A tryptophan on a loop of the META domain-containing protein from Aliiroseovarius sp. marks our site, with prolines, a phenylalanine and several acidic residues nearby. Our binder is a nanobody. All structures and binding effects here are computed, and would need confirming by experiment.

Target: MKYSNNIVAVFFLPLALAACTPDESLTAFVPPGSTWTLIEMNGEPVRFDTTLTFPEPGRIEGQAVCNRYSAAQTAPYPWFDAEDFVATKMACDGLADEQAYFDTLASIAFSEVSGPSLALSGESGEELIFALQ

Starting nanobody: QVQLVESGGGLVQAGASLRLSCAASGSFNYSSKSFFGWYRQAPGKQRELVAAISLRYGKTNYADSVKGRFTISRDRAKNMVYLQMNSLKPEDTAVYYCNFFLLKPRSYEQSWGQGTQVTVSS

Backbone model:
């Protein structure tokens, strides 16, 4: 006396092409090679020159008031998380504004690209607004 | 691990309102950058973030296409996340997913609900 009809159903296992979509950092959502100029920080227009660029997936770079900087940014759009900051160590007038920019950038968690406008915002209302050059 | 279960989807006419609910359970980290969110995916399109709310601060973020019409909120005591959708349009037709997003050093984690269908007829 035996089980007479144990048929192993063939599972379609196949397309475990996971929704491991490629990490889609903000780099993929801006024009290739574009440069973005900071125009507003925390609700106020800026009076200093600062740029943001996206040289490759998962990386940001730019020129701040005194220093060039780079960081890793691997969070998928529209999330944003700048980590592993590296900057040159020049002092100049406006270093305080540069530090405020770096501190604000480190607090960012969310990004939104809207045509020639790029908005970065943090959990506590930190905000950086960039315009496409 | 965070588990999410959506409800409240359905078929409505343009101009109507719906409220989506998401019951969240599991371990939440309130000391890190973490968010509840609503995503949507229309047929043939990529999944897009509609709204997000910070677990620690309650700050909200919205996609431009829904600003002024949709409101994300949460009841922390009940571990519920809501999406109030007003003035619905046919282009809002999609499967809506509740999401938990956690930023970690050099990484991130996400948890997804099963999705709930919203259909807006003209």
């Amino acid at each position: 006396m035996k089980y007479s009809n144990n048929i192993v159903a063939v599972f379609f296992l196949p397309l475990a092409l996971a929704a491991c979509t490629p990490d889609e950092s903000l780099t993929a959502f801006v024009p290739p090679g574009s440069t973005w100029t900071l125009i507003e920080m925390n609700g106020e227009p800026v009076r200093f020159d600062t740029t943001l660029t996206f040289p490759e997936p998962g990386r940001i770079e730019g020129q701040a008031v005194c220093n060039r900087y780079s960081a890793a940014q691997t969070a998928p759009y529209p999330w944003f998380d700048a980590e592993d900051f590296v900057a040159t160590k020049m002092a100049c007038d406006g270093l305080a504004d540069e530090q405020a920019y770096f501190d604000t950038l480190a607090s960012i968690a969310f990004s939104e690209v809207s045509g020639p406008s790029l908005a970065l915002s943090g959990e506590s209302g930190e905000e950086l607004i960039f315009a496409l050059q | 691990q965070v588990q999410l279960v959506e409800s409240g989807g359905g078929l409505v006419q343009a101009g109507a309102s719906l409220r989506l609910s998401c019951a969240a359970s599991g371990s939440f980290n309130y000391s890190s950058k973490s968010f509840f969110g609503w995503y949507r995916q229309a047929p043939g399109k990529q999944r897009e973030l509609v709204a997000a709310i910070s677990l620690r601060y309650g700050k909200t973020n919205y996609a431009d296409s829904v600003k002024g019409r949709f409101t994300i909120s949460r009841d922390r005591a009940k571990n519920m996340v809501y999406l109030q959708m007003n003035s619905l349009k046919p282009e809002d037709t999609a499967v809506y997913y509740c999401n938990f997003f956690l930023l970690k050093p050099r990484s991130y984690e996400q948890s997804w609900g099963q999705g709930t269908q919203v259909t807006v007829s003209s």

Numbering runs sequentially along each chain, without an antibody scheme. Each candidate is made from the current lead, initially the starting nanobody, and compared with it.

## Candidate 1: K104L

K104, in the binder's CDR3, only grazes target D81 and E83. Does K104L do anything to binding at all?

Prediction: Not really, and it is set aside. Leucine stays just as peripheral, which probably explains why losing the charge matters little.

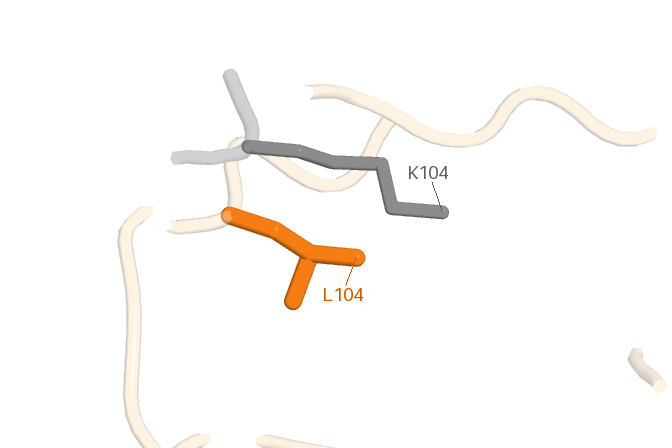
K104L, with the old side chain gray and the new orange; target residues, blue elsewhere, are too distant to draw. Throughout, dashed lines are the polar contacts of just the one model drawn; the discussion ignores those that don't recur across predictions.

## Candidate 2: R56Y, N61S, R106K

Binder R56 skims target E123, and N61 rests on F110. Binder R106 forms a salt bridge with D84 and a backbone hydrogen bond to E83. Tighter or looser binding after R56Y, N61S and R106K?

Prediction: Much looser, so the lead stands. No reliable pose emerges, and we cannot single out one mutation.

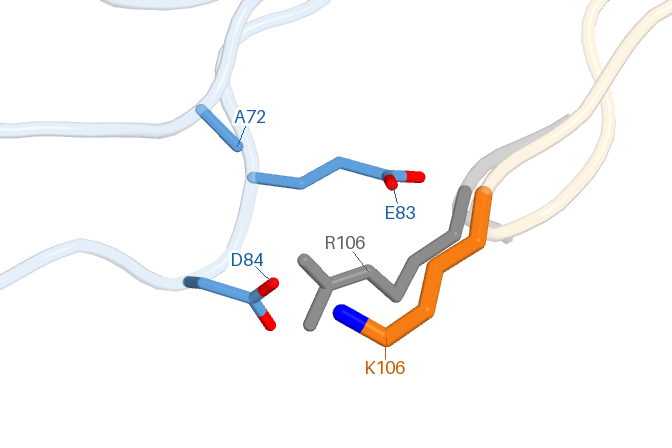
R106K with target A72, E83 and D84.

## Candidate 3: S54Y

S54 in CDR2 sits against target E123 and hydrogen-bonds to it. If we introduce S54Y, should we expect the binder to improve?

Prediction: No, expect a steep decline. The variant cannot be placed confidently; a bulky ring may not fit where serine does.

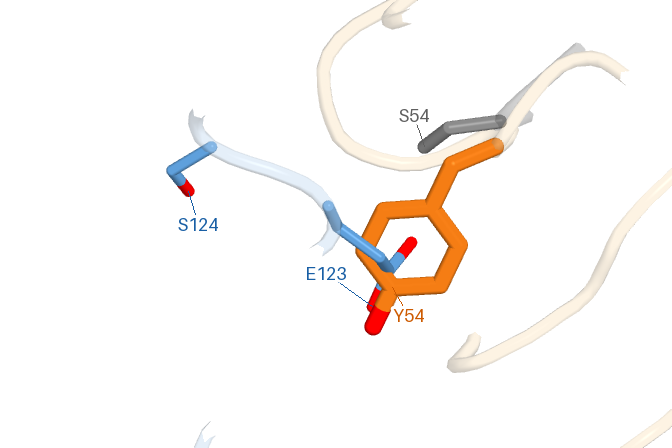
S54Y laid onto the earlier pose, beside target E123 and S124.

## Candidate 4: Y108I

Y108 in CDR3 lies against target P76. Is Y108I expected to enhance or reduce affinity?

Prediction: Reduce it greatly, so tyrosine stays. The binding geometry is uncertain, but aromatic rings stack well on proline, and branched isoleucine may be a poor substitute.

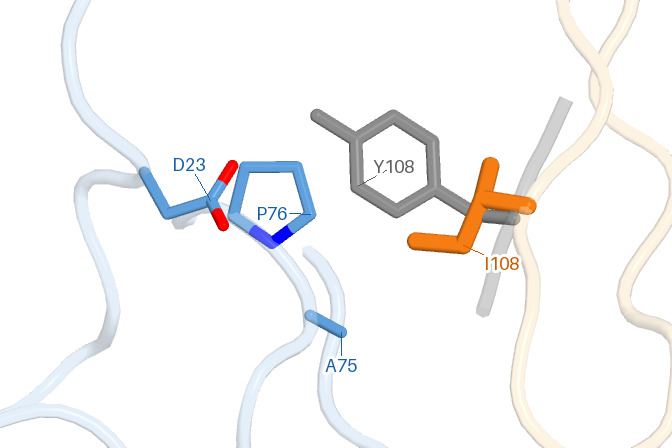
Y108I laid onto the earlier pose, with target D23, A75 and P76.

## Candidate 5: S32N, S54N, Y57N

These binder positions surround target E123: S32 in CDR1 brushes it, while in CDR2 S54 hydrogen-bonds to it and Y57 leans on it. Do S32N, S54N and Y57N do anything to binding?

Prediction: Yes, they weaken it sharply and are dropped. The fit around E123 may be disturbed, though there is no trustworthy pose to show how.

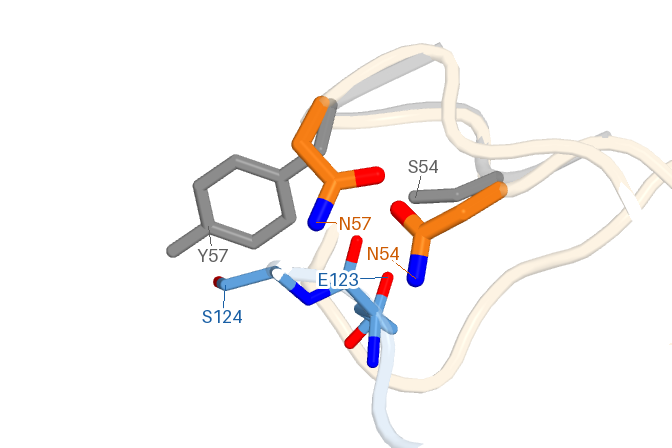
Y57N and S54N laid onto the earlier pose, near target E123 and S124.

## Candidate 6: F101M

F101 in CDR3 packs against target P76 and the tryptophan, W79. Tighter or looser after F101M?

Prediction: Tighter, and this becomes the current lead. Methionine keeps both contacts. Binder F35 and A52 now reach target F110, and K59 reaches S124, although D64 loses its hydrogen bond to target S114. A flexible hydrophobic chain may let the surfaces settle together.

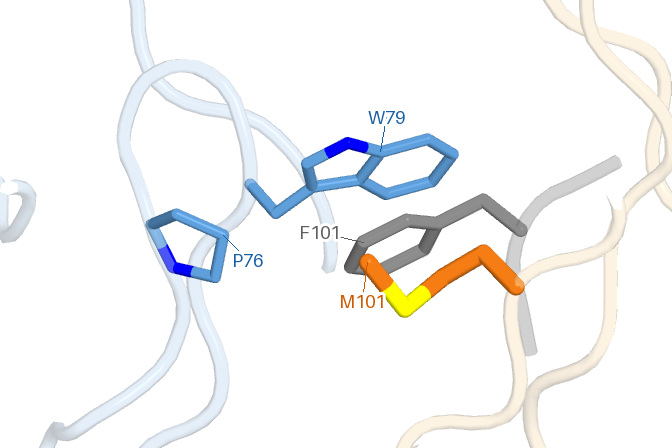
F101M with target P76 and W79.

## Candidate 7: K59Y

K59 in CDR2 lies along target E123, S124 and G125. Should we expect K59Y to improve the binder?

Prediction: No, expect no meaningful change; lysine stays. Tyrosine still touches E123 and G125, though not S124, suggesting that either side chain can cover this turn.

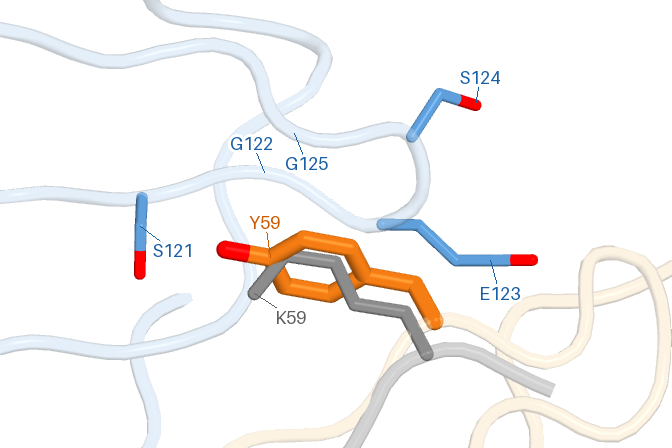
K59Y with target S121 through G125.

## Candidate 8: F35Q

F35 in CDR1 contacts target W79, A109, F110 and E123. Is F35Q expected to be affinity-enhancing or affinity-reducing?

Prediction: Strongly reducing, so we keep phenylalanine. No dependable pose results. A polar amide probably suits this largely hydrophobic patch poorly.

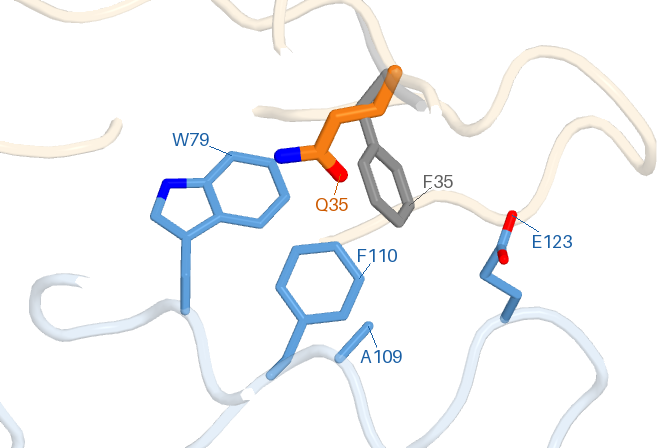
F35Q laid onto the earlier pose, with target W79, A109, F110 and E123.

## Candidate 9: L103F

L103 in CDR3 touches target W79, D81 and A109. Does L103F change binding at all?

Prediction: Yes, it strengthens it and joins F101M in the current lead. Phenylalanine keeps W79 and D81 and trades A109 for A75. Its broad ring may fill the space beside the tryptophan better, even though binder K33 loses contact with target E123 and a hydrogen bond to the backbone of target A106.

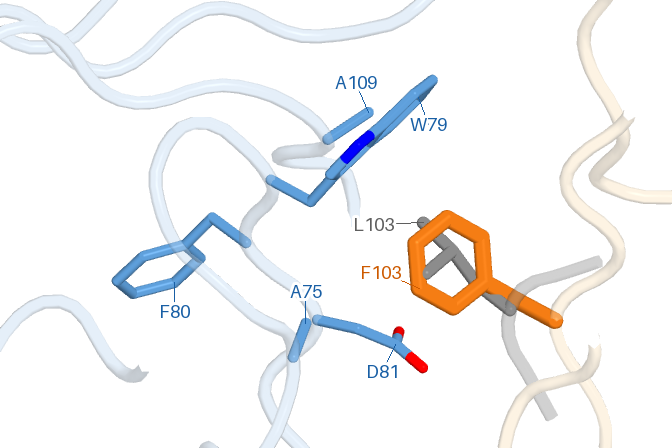
L103F with target A75, W79, F80, D81 and A109.

## Candidate 10: R56K, Y57N, N61W

In the lead's CDR2, R56 now forms a salt bridge with target E123, Y57 covers E123 and S124, and N61 meets F110. Tighter or looser after R56K, Y57N and N61W?

Prediction: Looser, and none is kept. Binder N57 hydrogen-bonds to the E123 backbone, W61 adds target P78, and Y108 reaches T74. However, K56 scarcely reaches E123, and binder K59 leaves S124 and G125. The lost salt bridge may matter, but no mutation is tested alone.

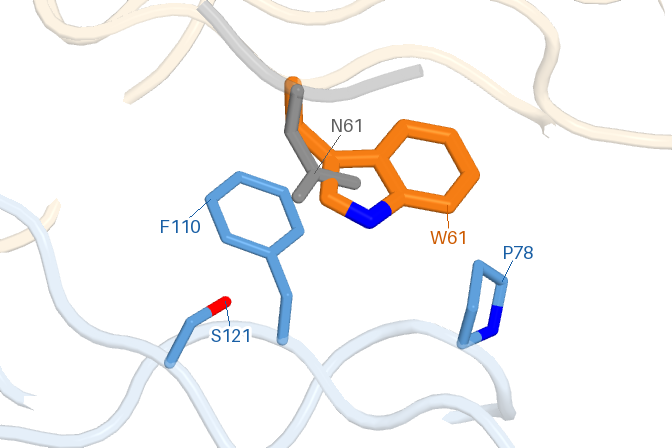
N61W with target P78, F110 and S121.

## Candidate 11: K59Y

With F103 in place, binder K59 still lies along target E123, S124 and G125. If we introduce K59Y now, should the binder improve?

Prediction: No, expect about the same binding, leaving the lead unchanged. Tyrosine gives up S124 and adds target F110 and G122, but the wider contact brings no evident benefit.

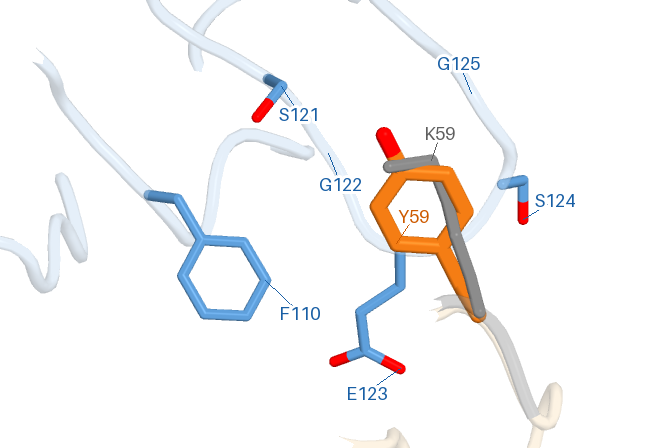
K59Y with target F110 and S121 through G125.

## Candidate 12: K104L

Binder K104 now makes only glancing contact with target E83. Is K104L expected to enhance or reduce affinity here?

Prediction: Neither, so the lead holds. Leucine merely brushes D81 and E83, again suggesting a tolerant position at the rim.

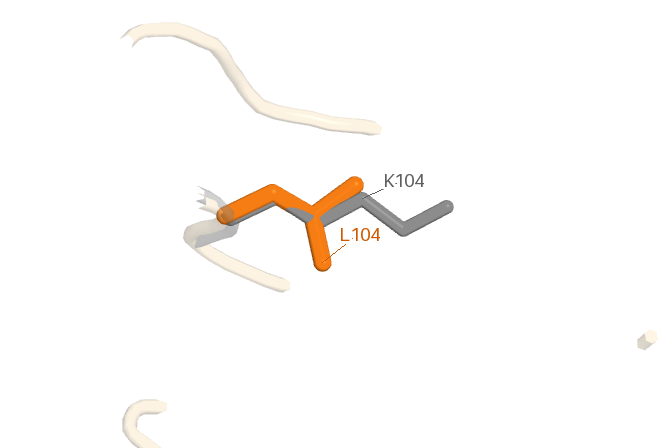
K104L, with no target residue near enough to draw.

## Candidate 13: Y108L

Binder Y108 now rests on both A75 and P76 of the target. Does Y108L do anything to binding?

Prediction: Yes, it weakens it and is dropped. Leucine keeps both contacts, but binder F103 loses target A75, and R106 no longer packs against D84. Together with Y108I, this suggests that tyrosine supports CDR3 in a way these aliphatic chains cannot.

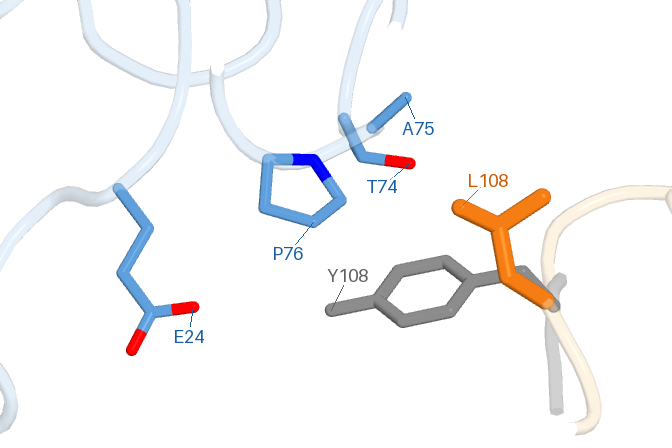
Y108L with target E24, T74, A75 and P76.

## Candidate 14: F35M

Binder F35 still spans target W79, A109, F110 and E123. Tighter or looser after F35M?

Prediction: Far looser; F35 stays. Methionine retains only W79, and binder F103 loses A75. New contacts, binder K33 against E123 and a hydrogen bond from N61 to target S121, do not compensate. Since glutamine also fares badly, the ring's shape probably matters beyond hydrophobicity alone.

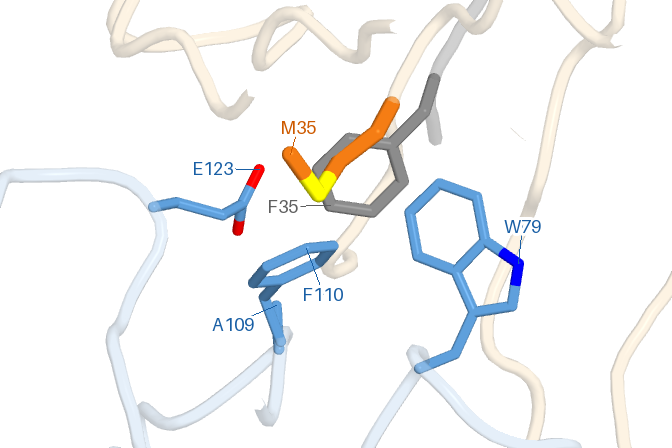
F35M with target W79, A109, F110 and E123.

## Candidate 15: Y57T, K104L, S107G

Y57 in CDR2 lies against target E123 and S124. In CDR3, K104 grazes E83 and S107 has no consistent target contact. Should we expect Y57T, K104L and S107G to improve the binder?

Prediction: Yes, improvement is expected, and all three are carried forward. T57 touches E123 and hydrogen-bonds to its backbone. G107 takes over the backbone hydrogen bond to E83 from binder R106, which also loses its packing against D84. L104 remains peripheral. Because K104L alone is neutral, the gain plausibly involves threonine's hydrogen bond, glycine's backbone freedom or both, but we cannot separate them.

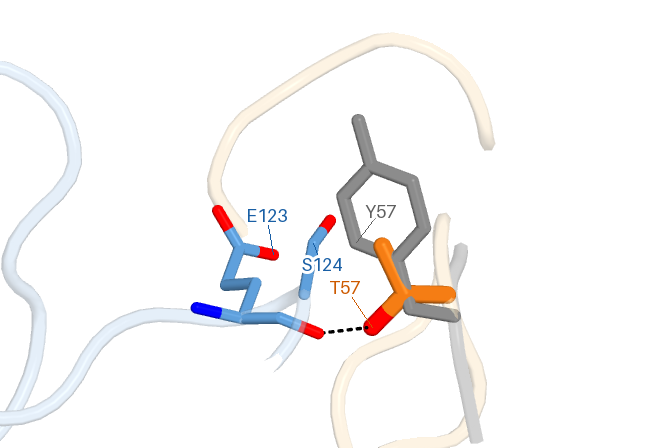
Y57T with target E123 and S124.

## What does this target want?

The best design overall is candidate 15, carrying Y57T, F101M, L103F, K104L and S107G. It is predicted to bind far better than the start, with a confidently modelled interface.

Final nanobody: QVQLVESGGGLVQAGASLRLSCAASGSFNYSSKSFFGWYRQAPGKQRELVAAISLRTGKTNYADSVKGRFTISRDRAKNMVYLQMNSLKPEDTAVYYCNFMLFLPRGYEQSWGQGTQVTVSS

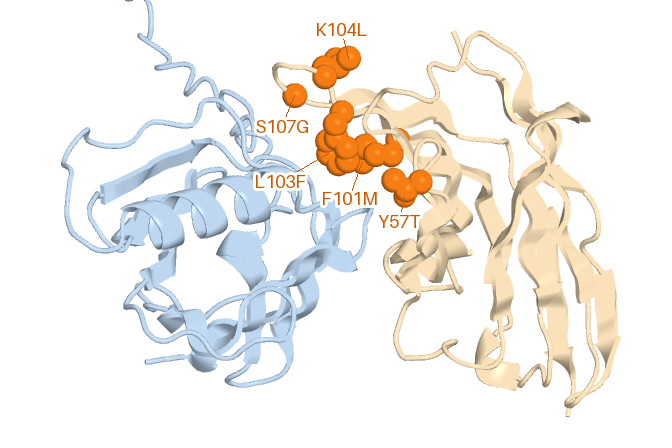
The final complex, with the target pale blue, the binder pale orange and side chains that differ from the start as orange spheres.

The predictions favor well-fitted hydrophobic side chains over target A75, P76, W79, A109 and F110: phenylalanine at binder positions 35 and 103, tyrosine at 108 and methionine at 101. Shape appears decisive, since replacing phenylalanine with methionine helps at 101 and hurts badly at 35.

Around that patch, the favored design meets the target's acids with polar partners. Binder S54, R56 and T57 engage E123, K33 pairs with D81, R106 pairs with D84, and the G107 backbone bonds to E83, although most of these contributions are not tested individually. Binder position 59 tolerates lysine or tyrosine, and 104 lysine or leucine.

The predictions argue against giving up the rings at binder positions 35 and 108 or putting a bulky residue at 54, and they suggest caution with combined CDR2 mutations that sacrifice the salt bridge to target E123.